Q: What is the target, and where does the binder sit?

A: It is an anti-sigma factor antagonist from Nitrospirales, possibly just one domain of it. An antibody Fv is modelled against a patch of loops and neighbouring helices. Nothing here is measured: the structures are computed, and each effect is judged by a prediction model's score for the interface.

Q: Here is the target: MLAVREHSQHNTKILDLSGCFDANSKLGLEVAILGAKEMGCQHIILNFSDISWIDSLGLGQLFLWYHKMRPHHVHLSIVSPQPTVKDLLESTHLSEIVPIYQSENEALEAHLQSPSS

And the starting Fv: VH: EVQLQESGPSLVKPSQTLSLTCSVTGDSITRSDYSWIRKFPGNKLEYMGYINFIGRAHYHPSLKSRISITRDTSKNQYYLQLNSVTTEDTATYYCASMSSAVWGAGTTVTVSS VL: DIVLTQSPATLSVTPGDSVSLSCRASQSVKDLLHWYQQKSHESPRLLIKYADELDSGIPSRFSGSGSGTDFTLSINSVETEDFGMYFCQQIRYGPHTFGGGTKLEIK

This is the structural model for those sequences.
């Protein structure tokens, strides 16, 4: 089961994720991401520090949310993935569309330096 | 419903390679992650490693030099190889689904001359 | 690796007694802790997930509590079918380590 805890910094929503990233995580993640979009956030940070594994359906949700948020100019990034999860995200090429950073501060700095859409 | 069944030898000589098969039914091994876990005499459990849904294996650091986990998606099976076994590798070996937390019944392997 | 220390190692009780089993983690695992039961000659069965969520089909006499480093599995009115081994497992960090187990046995 995926737990999602939220906090904000500037115009960025930070989602602290914990547990299993699988088919059962779809609704909780959806509510959090759509909620952040409706509040006008332009950047959503997915904190993966407490995610120790992801299955194929969980990975599919990440690709899905990238595509759903792109037309609304809502940028997703992932921070602090554990080594085995990071290997999975790189091997499946998710990291090529959703940037991975070591920390929330790095993700915030990268977003503030990006050209506005 | 996911079911797992271990198979392989019950006796292996020291210095040989232990090879086990896990047969999975009720789910595809390309949809989730599958692990090998062993229980020593004295009831201690050790998480040995797993193979993820894209076929990449990850191992406990203490076993990394001599363990291999592989799969055959056409048979829906995954495998354990443990090289250079000693009597300390005597244990009951389980395969398990990480997503459903379902375990096989286990197979006891004795390492003895 | 995160070390899980279970106590007591053995707990001898009479059916009908209520008991608590302890699991202490060497560092915080938040609520990312599972409990398993293993009866003689059976495979482990998941009882409690995420510290306090009963798995499907598990009797309500089982409950879990705790977070961070200190966790408790409670059995209200032990039944004869409950005797066996109980293990905790953390899933916050890979590798997903297990505790040493508590044996629940008839007095």
């Amino acid at each position: 089961m995926l737990a999602v805890r939220e906090h904000s910094q500037h115009n960025t929503k930070i989602l602290d994720l914990s547990g299993c990233f699988d088919a059962n995580s779809k609704l909780g993640l959806e509510v959090a991401i759509l909620g952040a979009k409706e509040m006008g956030c332009q950047h959503i940070i997915l904190n993966f520090s407490d995610i120790s594994w992801i299955d194929s359906l969980g990975l599919g949700q990440l690709f899905l949310w990238y595509h759903k948020m792109r037309p609304h100019h809502v940028h997703l990034s992932i921070v602090s993935p554990q080594p085995t999860v990071k290997d999975l995200l790189e091997s499946t090429h998710l990291s090529e569309i959703v940037p991975i950073y070591q920390s929330e501060n790095e993700a915030l700095e990268a977003h503030l330096q990006s050209p506005s859409s | 419903e996911v079911q797992l069944q271990e198979s392989g030898p019950s006796l292996v000589k020291p210095s040989q390679t232990l090879s086990l098969t896990c047969s999975v039914t009720g789910d595809s091994i390309t949809r989730s992650d599958y692990s090998w876990i062993r229980k020593f005499p004295g009831n201690k459990l050790e998480y040995m490693g797993y193979i993820n849904f894209i076929g990449r294996a990850h191992y406990h650091p203490s076993l990394k030099s001599r363990i291999s986990i592989t799969r055959d998606t056409s048979k829906n099976q995954y495998y354990l190889q443990l090289n250079s076994v000693t009597t300390e590798d005597t244990a009951t070996y389980y395969c398990a689904s990480m997503s459903s937390a379902v375990w096989g019944a286990g197979t006891t392997v004795t390492v003895s001359s | 690796d995160i070390v899980l220390t279970q106590s007591p190692a053995t707990l001898s009780v009479t059916p009908g007694d209520s008991v608590s089993l302890s699991c202490r983690a060497s560092q915080s695992v938040k609520d990312l802790l599972h409990w398993y039961q293993q009866k003689s000659h059976e495979s482990p069965r998941l009882l409690i997930k995420y510290a306090d969520e009963l798995d499907s089909g598990i009797p309500s006499r089982f409950s879990g509590s705790g977070s961070g480093t200190d966790f408790t599995l409670s059995i209200n009115s032990v039944e004869t079918e409950d005797f066996g081994m109980y293990f905790c497992q953390q899933i916050r960090y890979g590798p997903h380590t297990f505790g040493g187990g508590t044996k629940l046995e008839i007095k």

Numbering is sequential along each chain. HC and LC mark the binder's heavy and light chains, and unmarked residues are the target's. What does LC Y50V, in CDR-L2, do?

A: It is predicted to be harmless, and the parent, the best design so far, stays. The tyrosine lies against M1 and hydrogen-bonds to its backbone, while valine only grazes it. That contact seems dispensable.

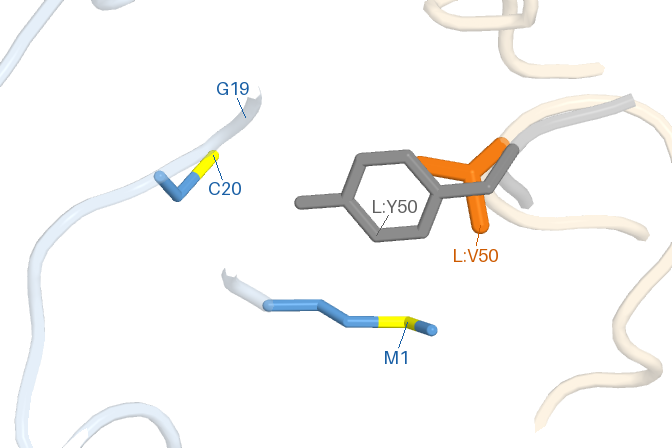
LC Y50V near target M1, G19 and C20, with the old side chain gray, the new one orange and target residues blue. Only one of the repeated predictions is pictured each time, with dashes for its possible hydrogen bonds; some don't hold up in repeat predictions, and the text doesn't count them.

Q: What about LC E53T with LC Y93K?

A: The pair is predicted to be helpful and becomes the parent. LC position 53 makes no steady contact either way. In CDR-L3, the tyrosine only brushes S49, S52 and Q82, whereas lysine hydrogen-bonds to the S49 backbone and forms a salt bridge with D50. That charge pairing is a plausible cause, though neither edit is isolated.

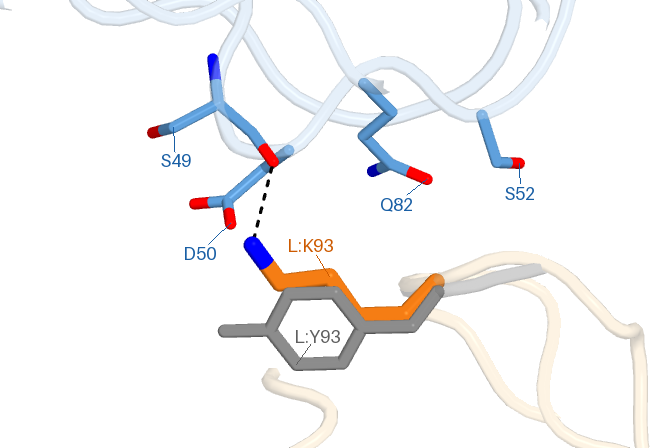
LC Y93K beside target S49, D50, S52 and Q82.

Q: And HC R56S with LC R92S?

A: This is expected to be a much weaker binder and is dropped. In CDR-H2, HC R56 gives up a salt bridge with D87 and a hydrogen bond to S91. LC position 92 keeps its backbone bond to Q82 but loses its bridge to D50, and LC H96 loses a bond to S52. Serine is too short and uncharged to replace either arginine, but the two effects cannot be separated.

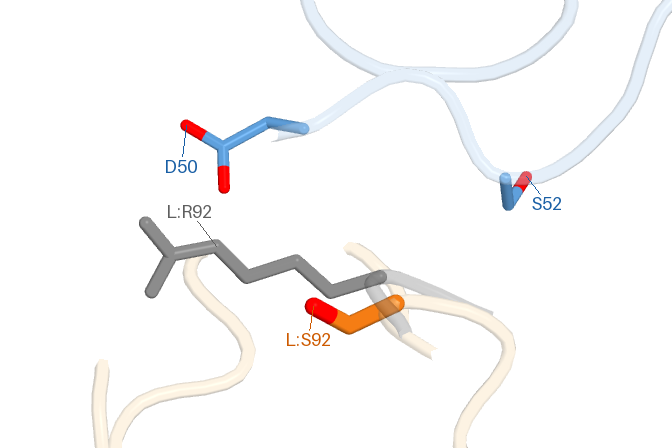
LC R92S with target D50 and S52.

Q: How do HC R31K and HC H58R fare together?

A: They are far inferior by the score, so the parent stands. In CDR-H1, lysine retains one of the arginine's backbone bonds with S56. The new HC R58 rests on T84 and D87 as the histidine does, and adds a salt bridge to D87. These contacts do not explain so large a fall.

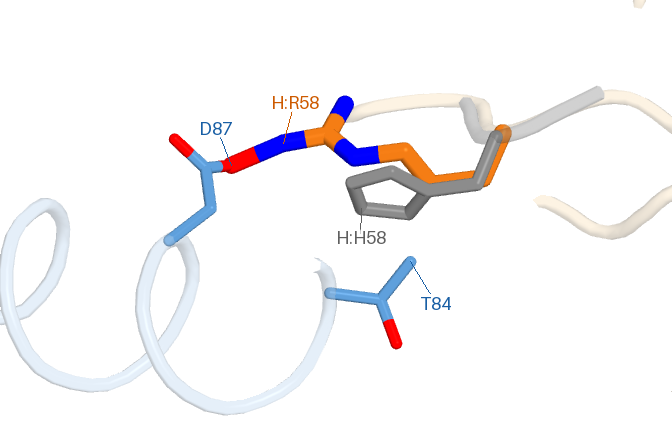
HC H58R next to target T84 and D87.

Q: What happens with HC D33N, in CDR-H1?

A: It is superior by the score and is carried forward. Aspartate makes only glancing contact with W53 and I54. Asparagine hydrogen-bonds to the I54 backbone, and HC F53 now also settles against I54. The amide can donate a hydrogen bond where a carboxylate cannot, and shedding negative charge near D55 may help too.

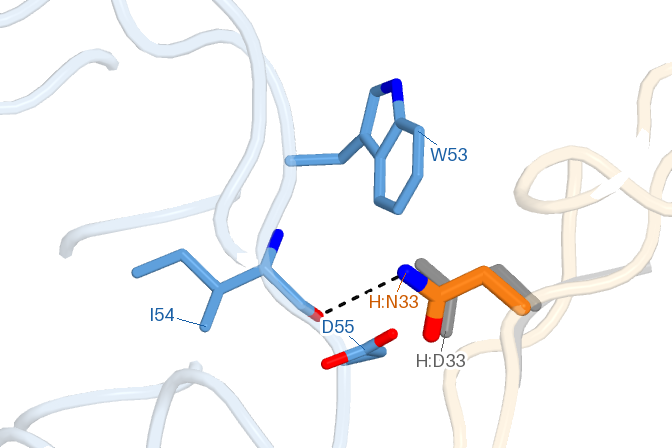
HC D33N by target W53, I54 and D55.

Q: Take HC R31S with LC K30Y.

A: The combination is predicted to be harmful and is discarded. Serine keeps one backbone bond to S56. In CDR-L1, tyrosine still touches D50 but trades the lysine's salt bridge for a neutral hydrogen bond. Either change could be responsible.

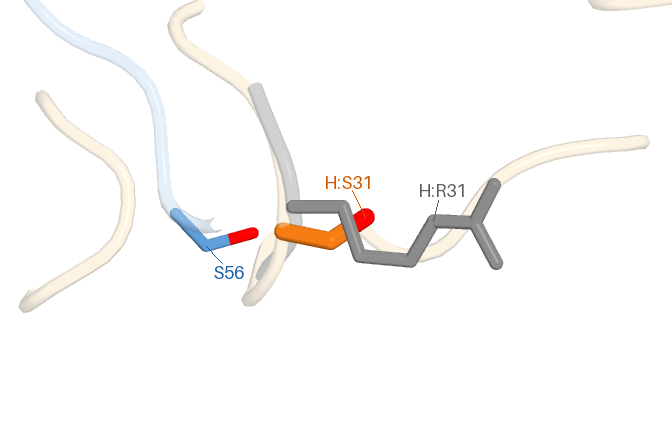
HC R31S with target S56.

Q: What of LC D52S, in CDR-L2?

A: The score is essentially level, and the parent stays. Neither side chain steadily reaches the target.

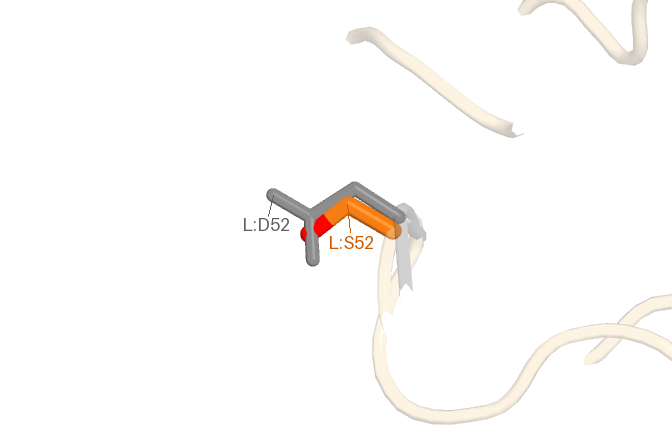
LC D52S, with no target residue close enough to draw.

Q: And HC F53R with LC K30Y?

A: A far weaker binder is expected, and it is not kept. The model cannot place it reliably, so its contacts are unknown. In the parent, HC F53 of CDR-H2 nestles among I54, D55, S56, L59 and L88. Putting a charge on this largely oily patch probably costs heavily, though the LC K30 salt bridge is removed too.

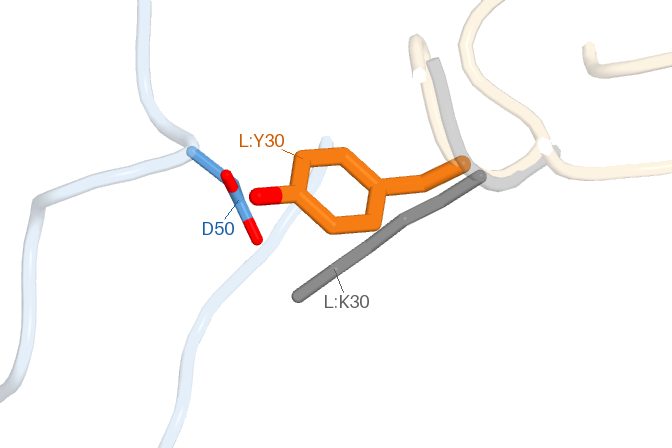
LC K30Y near target D50, with the variant laid onto the parent's pose.

Q: What does HC R31S do alone?

A: It is predicted to be harmless, leaving the parent in place. The bonds to S56 use the binder's backbone, and serine preserves them. This points to LC K30Y as the likelier cause of the loss when those two edits are paired.

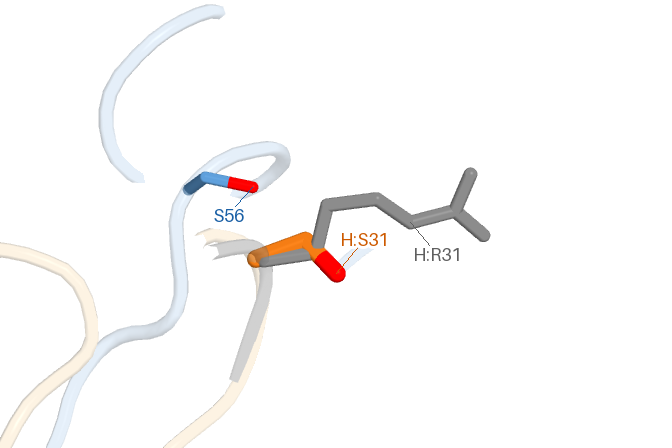
HC R31S alongside target S56.

Q: How about its neighbour, HC S32N?

A: The score hardly moves, and the edit is not adopted. Both small polar residues merely skim D55.

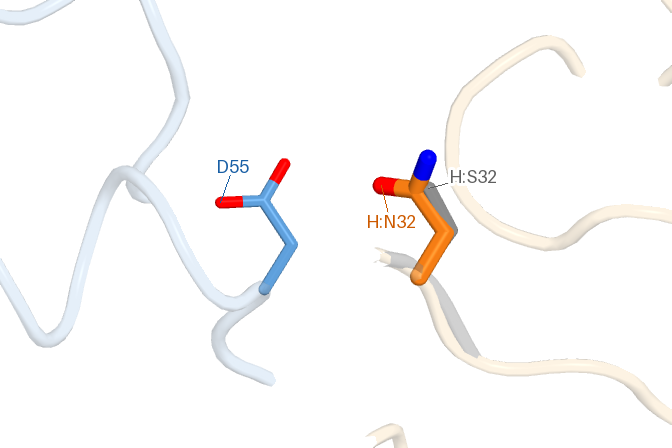
HC S32N near target D55.

Q: What follows from HC F53D?

A: It is predicted to be very harmful and is dropped. No dependable pose emerges. Aspartate removes the ring that covers L59 and L88 and would bring a negative charge near D55, both likely costs.

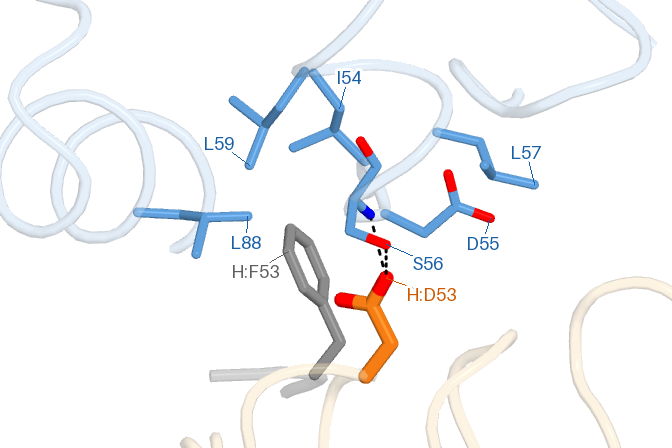
HC F53D amid target I54, D55, S56, L57, L59 and L88.

Q: And HC F53W?

A: By the score it is far inferior, so phenylalanine stays. Tryptophan touches D55, S56, L59 and L88, reaches T92 and hydrogen-bonds to the I54 backbone. The contacts look favorable and do not account for the result. Perhaps the larger ring fits this spot poorly.

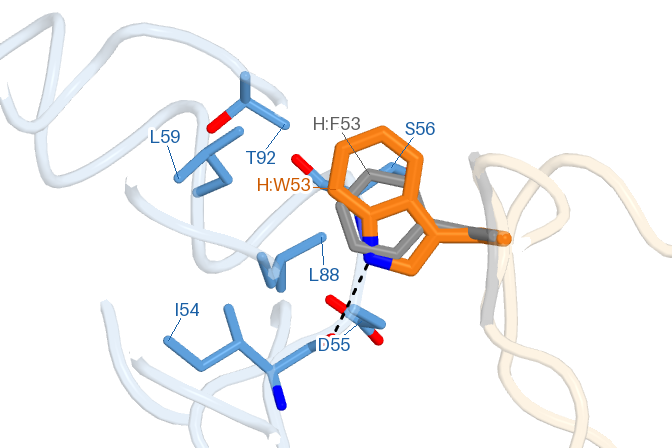
HC F53W among target I54, D55, S56, L59, L88 and T92.

Q: What about LC L32I, in CDR-L1?

A: It is expected to bind about as well as the parent, which stays. Both hydrophobic isomers lean on S18. Elsewhere, HC S99 gains a hydrogen bond to D55 and LC Y50 meets G19, while LC H96 stops packing against S52 and W53.

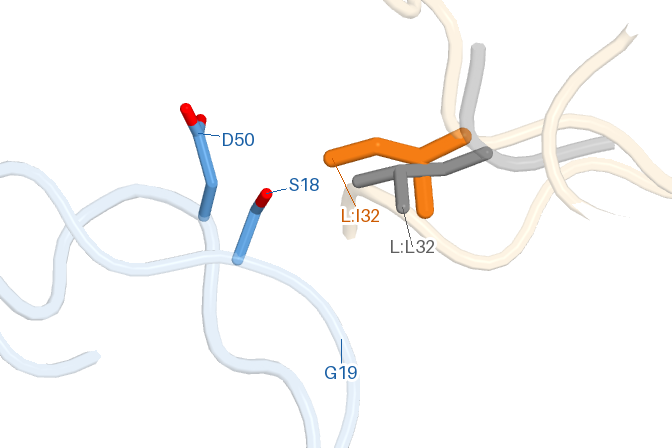
LC L32I with target S18, G19 and D50.

Q: How does HC F53R do with HC R56I?

A: The pair is predicted to be severely harmful and is rejected. The variant has no trustworthy placement. It removes both the ring on the leucine patch and the arginine that holds D87 and S91, so neither edit alone can be blamed.

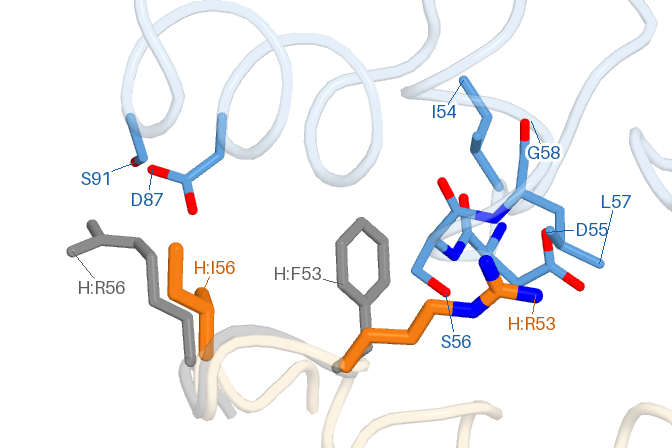
HC F53R and HC R56I near target I54, D55, S56, L57, G58, D87 and S91, with the variant laid onto the parent's pose.

Q: What does LC G94F do, in CDR-L3?

A: It is expected to be a stronger binder and becomes the parent. The backbone bond to Q82 survives, and the new ring lies against T84, where glycine offers no side chain. HC S99 also gains contact with W53. The added packing apparently outweighs the loss of hydrogen bonds from HC Y50 to T84 and from LC H96 to S52.

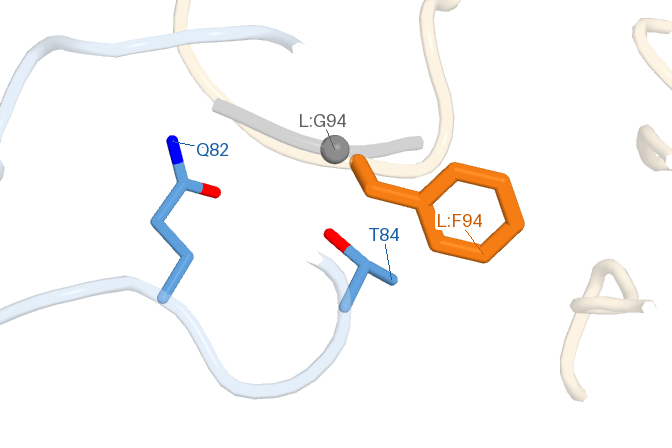
LC G94F beside target Q82 and T84.

Q: Which design is best overall?

A: That one, which carries HC D33N and LC E53T, Y93K and G94F. It is far superior to the start by the score, with a confidently predicted interface.

Its sequence is: VH: EVQLQESGPSLVKPSQTLSLTCSVTGDSITRSNYSWIRKFPGNKLEYMGYINFIGRAHYHPSLKSRISITRDTSKNQYYLQLNSVTTEDTATYYCASMSSAVWGAGTTVTVSS VL: DIVLTQSPATLSVTPGDSVSLSCRASQSVKDLLHWYQQKSHESPRLLIKYADTLDSGIPSRFSGSGSGTDFTLSINSVETEDFGMYFCQQIRKFPHTFGGGTKLEIK

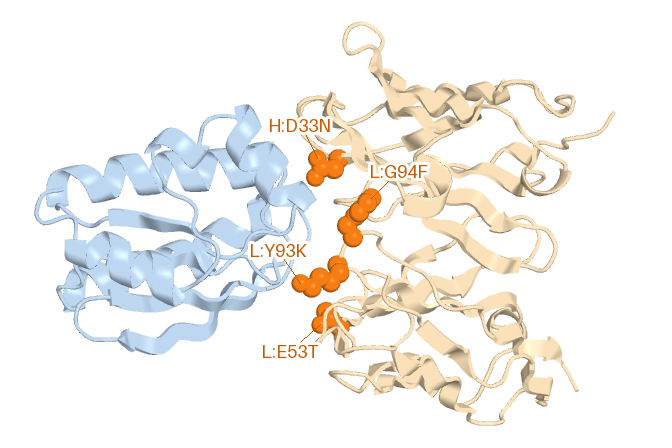
The final complex, with the target pale blue, the binder pale orange and side chains that differ from the start as orange spheres.

Q: What does this target want from a binder?

A: The predictions favor phenylalanine at HC 53, against L59 and L88, with HC I54 alongside on L88 and T92. They favor a neutral hydrogen-bond donor at HC 33 for the target's I54 backbone, and a ring at LC 94 over T84.

Positive side chains appear to suit the target's acids: HC R56 at D87, and LC K30 and LC R92 at D50. That evidence comes from paired edits, as does the case for LC K93, whose bridge is not evident in the final model. HC positions 31 and 32 and LC positions 32, 50 and 52 each tolerate a substitution.

The predictions argue against charge or extra bulk at HC 53, and against stripping away those basic residues. They also warn against assuming that more contacts make a better design, since HC F53W and the pair containing HC H58R both add contacts yet fare much worse.